Client: My target is UPF0250 protein BU488 from Buchnera aphidicola: MKTKLREMLRFPCFFTYKIIGLAQPELIDQIIKVIQIQIPGDYTPQVKSSNRGNYLSVSITICAKNFEQIECLYHEISKINIVRMVL

My starting design is a 93-residue minibinder: SFMAQIEVIVQKVLVALKKKDPKIAEQKYNQLFEILVELLDASPKKRAKVIKKVKKFLVKTQKKYGKTEEDKKLLKWVIENMDKIIKQVEAAN

The two are predicted to dock like this:
């Protein structure tokens, strides 16, 4: 994700994470908490359930000041134990 | 792991598409994301079918936008890894 994306972005910019996690009640709150620590703000994620209901797909947009914020949030969101993929 | 390999493939496809057409790149990225959600959610019975969807999507995208040696290597790698994963899934039951 990192090397080519750094070259393509100009800052500040809006950046959208696409996240897949287990369909658990705490998933959305855990993602938002991680983001709020780094970039305080009001977030309205778009959330869809998978066909069998085992996963949630989450799209959330941040305003990043630099690539380091994007990279840091990628790592922090990936540490959430019920998150399975961050794009 | 398999999911980590898919993330690498997604990143390479996204980079190639953004260089050629940012609007189409976003559309293809969203389509691939939806297929990956379906892949994670798939029952063992349906998993091989969804893997074929991922391969078909990547082949079509590469044919239209991916004509460099790097793009050809990516497609070859995807095909080889998807075939192994399909065989492992089929053998596991």
């Amino acid at each position: 994700m990192k090397t080519k994306l750094r070259e393509m972005l100009r800052f500040p910019c809006f950046f959208t994470y696409k996240i897949i996690g287990l369909a658990q009640p705490e998933l959305i709150d855990q993602i938002i908490k991680v983001i709020q620590i780094q970039i305080p703000g009001d977030y309205t994620p778009q959330v869809k359930s998978s066909n069998r209901g085992n996963y949630l797909s989450v799209s959330i947009t941040i305003c990043a000041k630099n690539f380091e914020q994007i990279e840091c949030l990628y790592h922090e969101i990936s540490k959430i134990n019920i998150v399975r993929m961050v794009l | 792991s398999f999911m980590a390999q898919i993330e690498v493939i997604v990143q390479k496809v996204l980079v190639a598409l953004k260089k050629k057409d940012p609007k189409i790149a976003e559309q293809k990225y969203n389509q691939l994301f939806e297929i990956l959600v379906e892949l994670l959610d798939a029952s063992p019975k349906k998993r091989a079918k969804v893997i074929k969807k991922v391969k078909k999507f990547l082949v079509k995208t590469q044919k239209k936008y991916g004509k460099t040696e790097e793009d050809k290597k990516l497609l070859k790698w995807v095909i080889e890894n998807m075939d192994k994963i399909i065989k492992q899934v089929e053998a596991a039951n």

Where does it sit?

Consultant: Its first two helices lie against the target's strands, around Lys18, Ile20, Met85 and Leu87, and reach the target's helical Lys4 and Met8. All structures and binding effects here are computed, not measured. Each mutant is compared with the parent, the best design so far.

Client: Binder Val15 touches target Lys4 and Met8, and Asn30 hydrogen-bonds to target Lys18. Verdict on valine 15 to phenylalanine with asparagine 30 to tryptophan?

Consultant: Predicted neutral, so the parent stays. Phe15 meets target Met1 and Leu5 instead, and Trp30 rests against target Lys18, apparently an even trade.

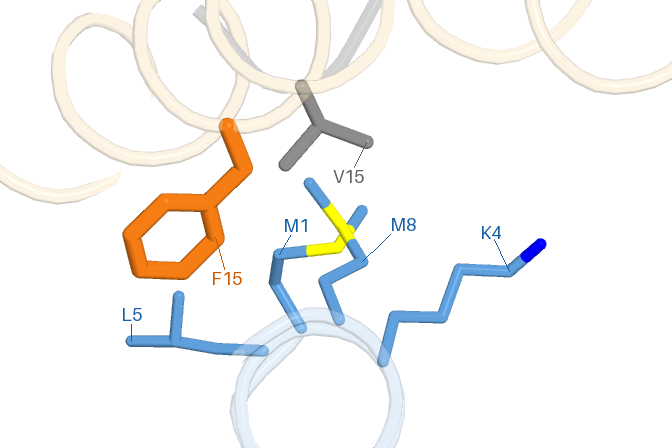
Valine 15 to phenylalanine near target Met1, Lys4, Leu5 and Met8, with the old side chain gray, the new orange and the target blue. The close-ups each come from a single predicted structure, whose polar contacts are dashed; the discussion ignores those that don't recur across predictions.

Client: What is the impact of glutamine 31 to glutamate, leucine 40 to isoleucine, lysine 46 to glutamate and valine 54 to isoleucine? Only Leu40 has steady partners, target Ile20 and Tyr55.

Consultant: Predicted binding is unaffected, and none is kept. Glu46 forms a salt bridge with target Arg52, perhaps offsetting Ile40's loss of Tyr55.

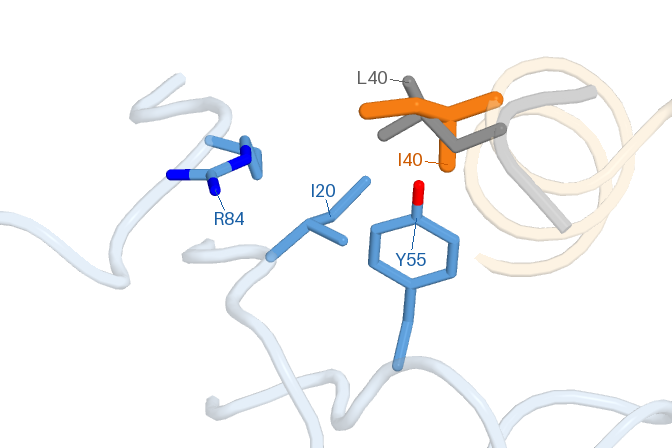
Leucine 40 to isoleucine near target Ile20, Tyr55 and Arg84.

Client: Do methionine 3 to phenylalanine, glutamine 11 to methionine, phenylalanine 33 to tyrosine and alanine 42 to tryptophan strengthen binding? Met3 touches target Met85, Phe33 covers the strands around target Ile20, and the others hardly make contact.

Consultant: No, predicted binding gets far weaker, so the parent stays. The mutant cannot be placed reliably on the target, leaving no contacts to explain why.

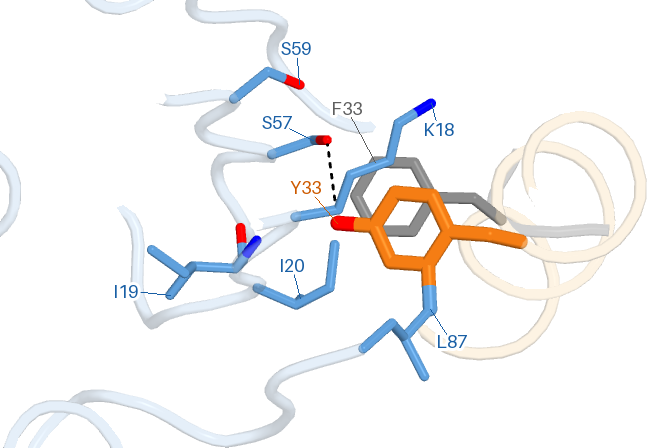
Phenylalanine 33 to tyrosine, with target Lys18, Ile20, Ser57 and Leu87.

Client: Binder Val8 has no steady partner. Does valine 8 to tyrosine raise binding?

Consultant: It does, by a large predicted margin, and this becomes the parent. Tyr8, in the first helix, lies against target Met1 and Lys4. The binder shifts, bringing its Glu7 and Gln11 onto target Leu87. The larger side chain probably reaches an N-terminal surface that valine cannot.

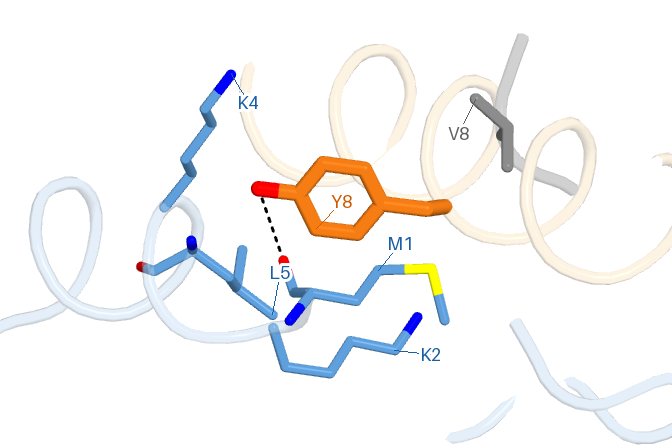
Valine 8 to tyrosine near target Met1, Lys2, Lys4 and Leu5.

Client: Binder Ala16 grazes target Met8, and Trp77 grazes target Lys4. Does binding survive alanine 16 to tyrosine with tryptophan 77 to valine?

Consultant: Yes, and it is predicted to improve, so both carry forward. Tyr16 contacts target Met1 and Met8, while Val77, in the fourth helix, meets target Thr3. The N-terminus may fit more snugly, though neither mutation can be credited alone.

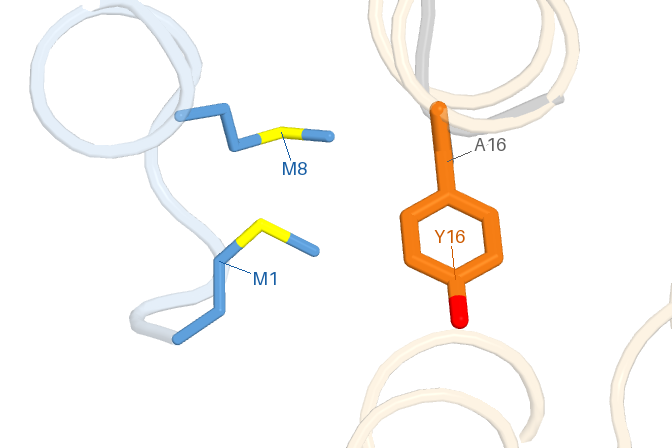
Alanine 16 to tyrosine near target Met1 and Met8.

Client: Binder Phe33 now spans target Ile20, Lys48 to Ser50, Leu56 and Ser57, and Glu34 hydrogen-bonds to target Asn51's backbone. Verdict on phenylalanine 33 to tyrosine with glutamate 34 to histidine?

Consultant: Neutral in the prediction, and neither is kept. Tyr33 hydrogen-bonds to the backbone of target Ser50 and Ser57, but His34 nearly loses contact, so the effects may cancel.

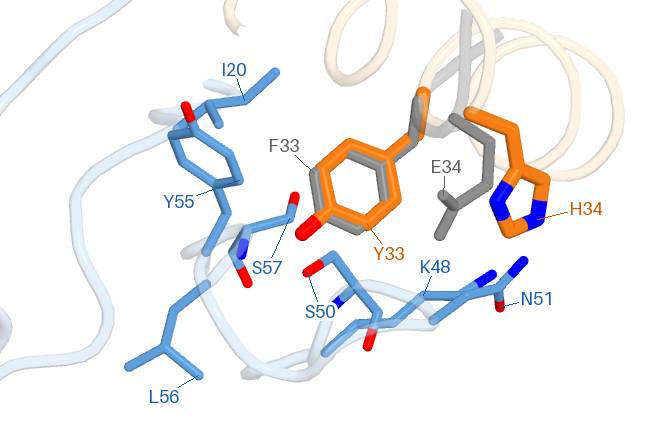
Phenylalanine 33 to tyrosine and glutamate 34 to histidine near target Ser50, Asn51 and Ser57.

Client: Binder Lys12 touches target Leu5 and Met8 and hydrogen-bonds to Thr3's backbone; binder Gln27 has no steady partner. What do lysine 12 to valine and glutamine 27 to glutamate do?

Consultant: Computed binding is unaffected, so the parent stands. Val12 exchanges the hydrogen bond for contact with target Met1, seemingly of similar worth. Glu27 stays off the interface.

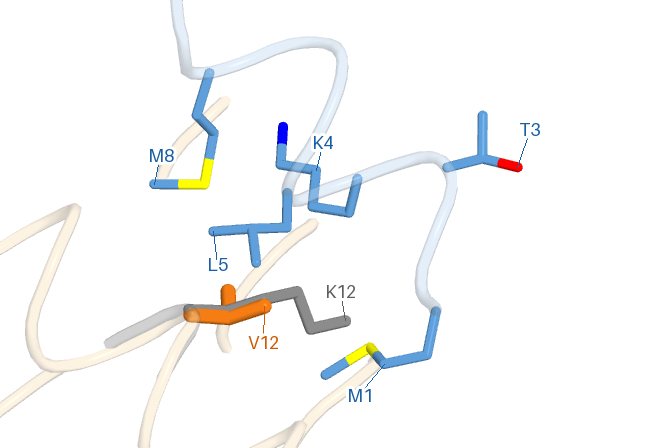
Lysine 12 to valine near target Met1, Thr3, Leu5 and Met8.

Client: In the second helix, Tyr29 leans on target Lys18 and hydrogen-bonds to target Ser57. Does tyrosine 29 to glutamine strengthen binding?

Consultant: No, modelled binding gets far weaker, and tyrosine stays. Gln29 touches target Leu87 instead, the binder shifts, and its Glu7 loses contacts with target Tyr74, Val86 and Leu87. A broad ring probably braces the helix against the strands as a flexible amide cannot.

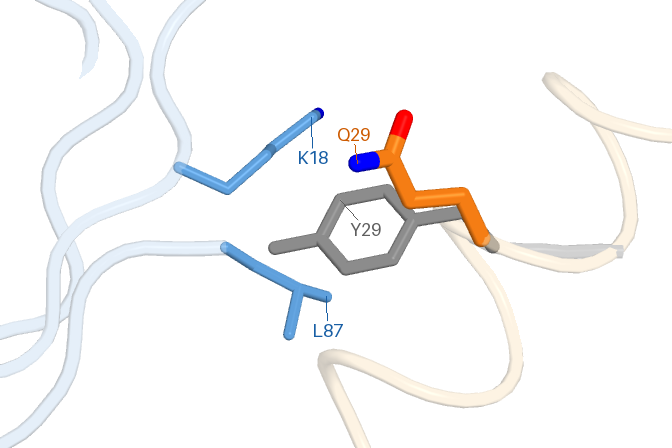
Tyrosine 29 to glutamine near target Lys18 and Leu87, with the old binder laid onto the new pose.

Client: Say whether phenylalanine 33 to serine raises binding. That ring lies across the strands around target Ile20 and Ser57.

Consultant: It doesn't; predicted binding is flat, and the parent remains. Ser33 only brushes Ile20. Binder Met3 and Tyr29 pick up target Met85 and Leu87, which may compensate. A residue with many neighbours is not necessarily essential.

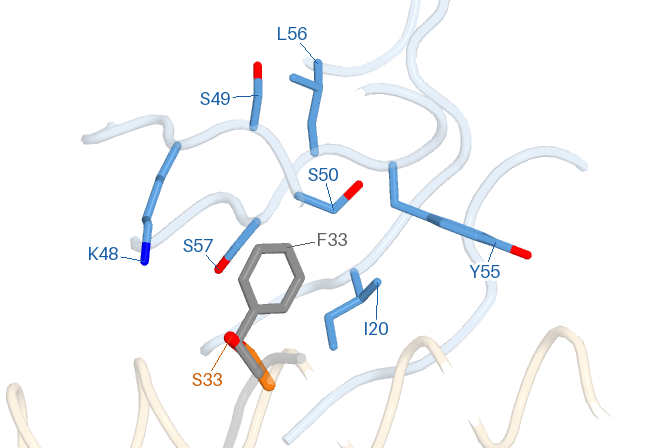
Phenylalanine 33 to serine near target Ile20, Lys48, Ser50 and Ser57.

Client: Does binding survive tyrosine 29 to tryptophan, at the contact with target Lys18 and Ser57?

Consultant: Yes, it is predicted intact, though the parent stays. Trp29 keeps both partners, including the Ser57 hydrogen bond, and adds target Ile20 and Leu87. That supports a need for an aromatic ring.

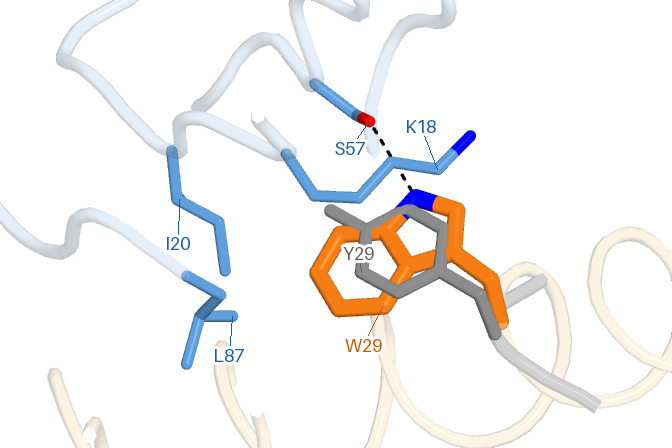
Tyrosine 29 to tryptophan near target Lys18, Ile20, Ser57 and Leu87.

Client: Binder Tyr16 touches target Met1 and Met8, and binder Glu70 also touches Met1. Verdict on tyrosine 16 to tryptophan with glutamate 70 to arginine?

Consultant: Computed as neutral, so neither is kept. Trp16 only skims Met8 and Arg70 has no steady partner, suggesting the old contacts contribute little.

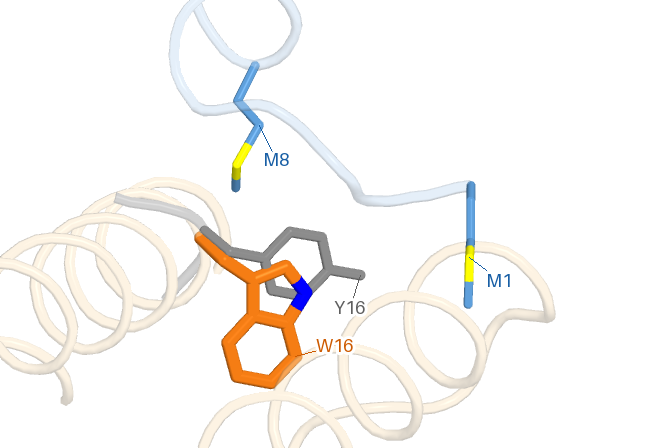
Tyrosine 16 to tryptophan near target Met1 and Met8.

Client: Identify the impact of lysine 12 to valine, tyrosine 16 to alanine, glutamate 26 to aspartate and glycine 66 to leucine. Lys12 and Tyr16 share target Met8, Glu26 pairs with target Lys18, and Gly66 sits in a loop off the interface.

Consultant: Predicted binding increases slightly, making this the parent. Val12 contacts target Met1, Lys4, Leu5 and Met8, Asp26 keeps the salt bridge, and Ala16 and Leu66 make little or no contact. Binder Tyr8 gains hydrogen bonds to the backbone of target Met1 and Lys2. Smaller side chains may let the N-terminus settle closer, but no mutation is isolated, and the earlier Val12 mutant is neutral.

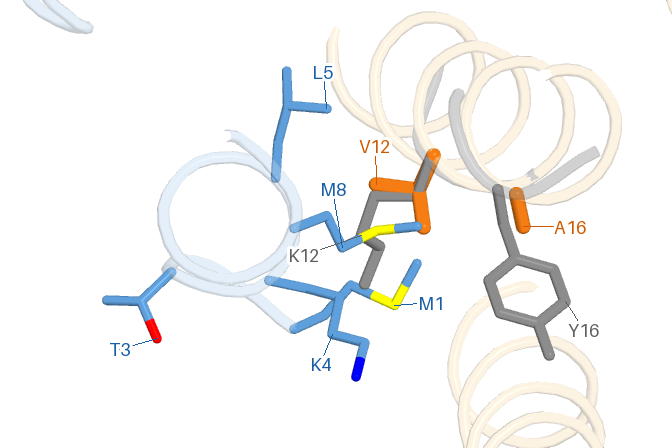
Lysine 12 to valine and tyrosine 16 to alanine near target Met1, Lys4, Leu5 and Met8.

Client: Do methionine 3 to tyrosine, valine 10 to tyrosine, valine 15 to isoleucine and lysine 18 to tyrosine strengthen binding? In order, the old residues meet target Met85 faintly, Leu87, Leu5 with Met8, and Thr16.

Consultant: No, binding is expected to be far weaker, and all are dropped. Ile15 adds target Leu9 and Phe15, and Tyr18 hydrogen-bonds to target Lys18 instead, but binder Tyr8 loses its bonds to target Met1 and Lys2. The added bulk may disturb how the first helix sits.

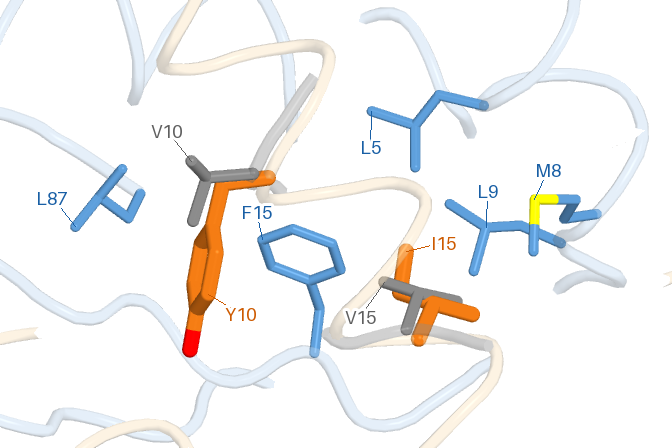
Valine 15 to isoleucine and valine 10 to tyrosine near target Leu5, Met8, Leu9, Phe15 and Leu87.

Client: Binder Tyr29 still hydrogen-bonds to target Ser57, and Val77 now touches target Met1. Say whether tyrosine 29 to phenylalanine with valine 77 to tryptophan raises binding.

Consultant: It doesn't; computed binding is flat, and the parent holds. Phe29 rests on target Lys18, Ile20, Ser57 and Leu87, and Trp77 on target Lys4. The ring at 29 seems to matter more than its hydroxyl.

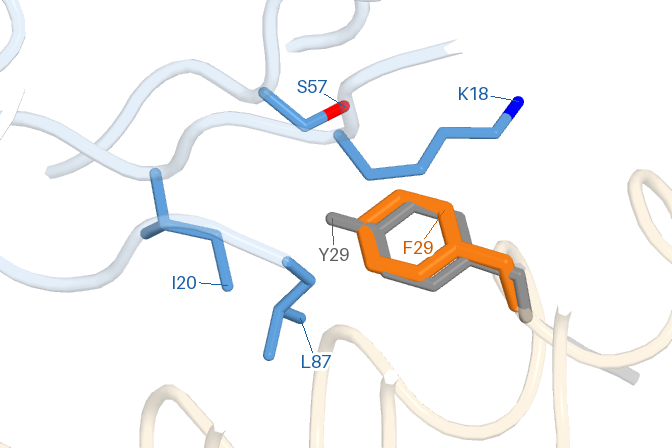
Tyrosine 29 to phenylalanine near target Lys18, Ile20, Ser57 and Leu87.

Client: Binder Ala16 scarcely reaches target Met8. Does binding survive alanine 16 to methionine?

Consultant: Yes, intact as modelled, but alanine stays. Met16 makes firmer contact with Met8, perhaps offset by binder Tyr8 losing its hydrogen bonds to target Met1 and Lys2.

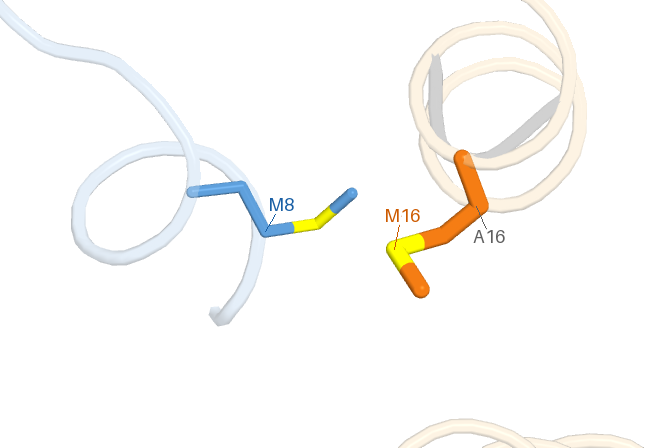
Alanine 16 to methionine near target Met8.

Client: Binder Tyr8 hydrogen-bonds along the target's N-terminal backbone, and Val12 nestles against target Met1, Lys4, Leu5 and Met8. Verdict on tyrosine 8 to leucine with valine 12 to alanine?

Consultant: Predicted neutral, with the parent unchanged. Leu8 holds only Met1, and Ala12 makes glancing contact, losses that don't explain the tie. Perhaps reaching farther than valine matters more at position 8 than hydrogen bonding.

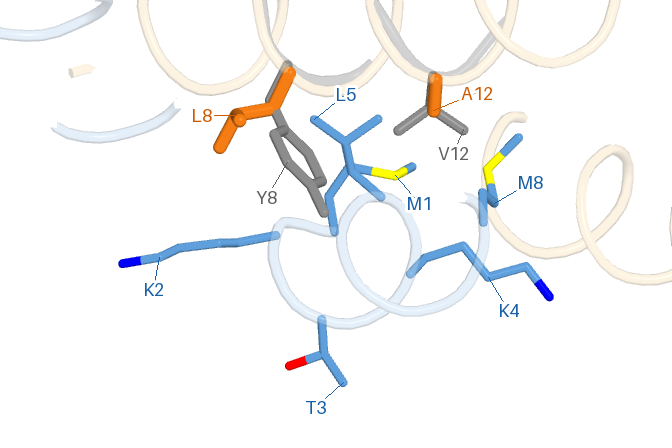
Tyrosine 8 to leucine and valine 12 to alanine near target Met1, Lys2, Leu5 and Met8.

Client: Binder Lys19 and Glu34 hydrogen-bond to the backbone of target Met8 and Asn51, respectively. How do lysine 19 to serine and glutamate 34 to glutamine affect binding?

Consultant: Its predicted strength is unaffected, and neither is kept. Ser19 loses contact while Gln34 still bonds to Asn51, so neither charge appears essential.

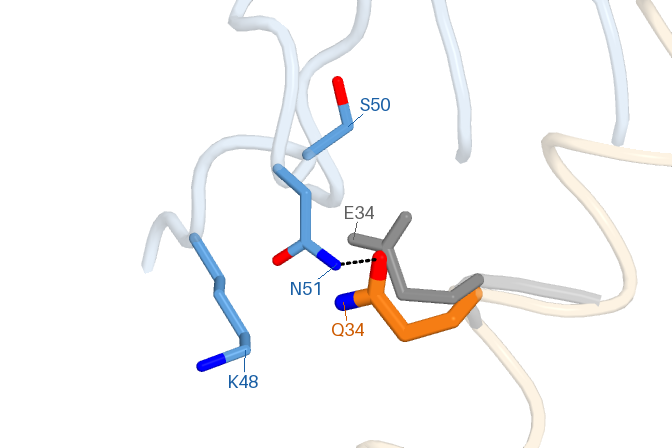
Glutamate 34 to glutamine near target Lys48, Ser50 and Asn51.

Client: Binder Ala4 just brushes target Tyr74. Does alanine 4 to serine strengthen binding?

Consultant: No, modelled binding stays about the same, and alanine remains. Ser4 is equally peripheral, and its hydroxyl apparently finds no target partner.

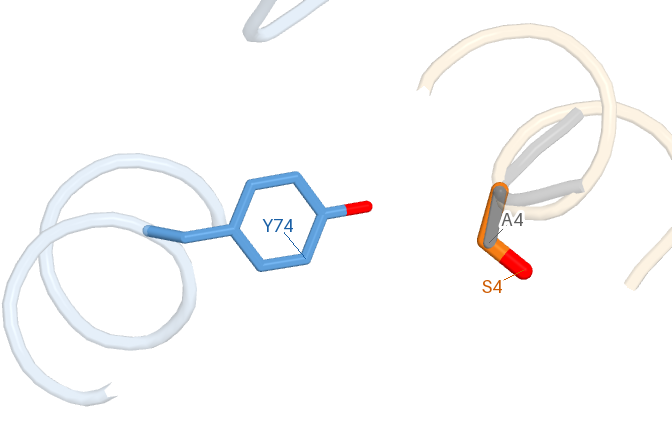
Alanine 4 to serine near target Tyr74.

Client: Binder Val10 sits against target Leu87, and binder Leu74 against target Lys4. Does valine 10 to methionine with leucine 74 to glutamine raise binding?

Consultant: It doesn't; it lowers predicted binding sharply, and both are dropped. Met10 still meets Leu87, but Gln74 leaves Lys4, the binder shifts, and its Glu7 loses contacts with target Tyr74 and Val86. Crowding at 10 or lost hydrophobic support at 74 could be responsible.

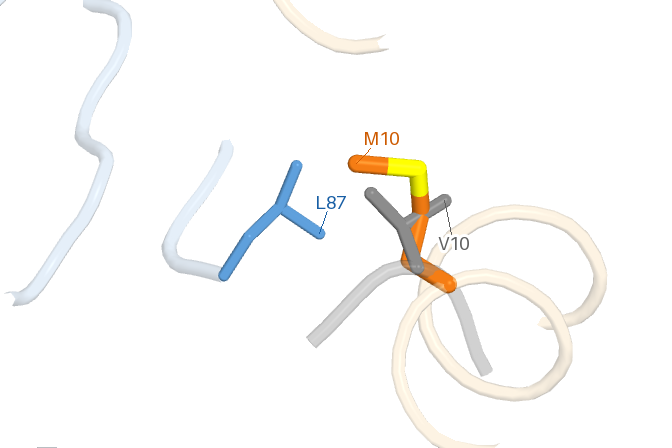
Valine 10 to methionine near target Leu87.

Client: Which design comes out best overall?

Consultant: The current parent, predicted to bind far better than the start. It carries valine 8 to tyrosine, lysine 12 to valine, glutamate 26 to aspartate, glycine 66 to leucine and tryptophan 77 to valine, with position 16 back to alanine.

Its sequence is: SFMAQIEYIVQVVLVALKKKDPKIADQKYNQLFEILVELLDASPKKRAKVIKKVKKFLVKTQKKYLKTEEDKKLLKVVIENMDKIIKQVEAAN

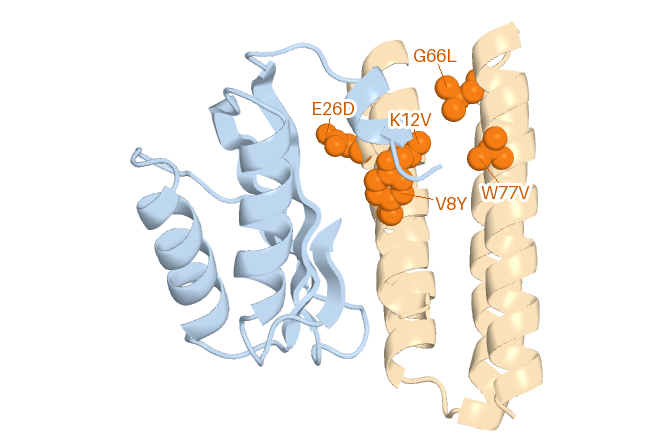
The final complex, with the target pale blue, the binder pale orange and side chains that differ from the start as orange spheres.

Client: So what does this target want from a binder?

Consultant: The predictions favor holding its N-terminus and its strands together. For the N-terminus, they favor a side chain larger than valine at binder position 8: tyrosine gives the clearest gain, though leucine holds up in a paired mutant. Binder Val12 and Val15 add hydrophobic contact with target Leu5 and Met8.

On the strands, they favor an aromatic ring at binder position 29, whether tyrosine, phenylalanine or tryptophan, against target Lys18 and Ser57. Binder Glu7 also seems worth keeping against target Tyr74 and Val86, although no mutant tests it directly. Binder positions 16, 33 and 34 tolerate quite different side chains.

The predictions disfavor glutamine at 29. Less certainly, because those mutations come in groups, they disfavor extra bulk around binder Val10 and a polar replacement for binder Leu74.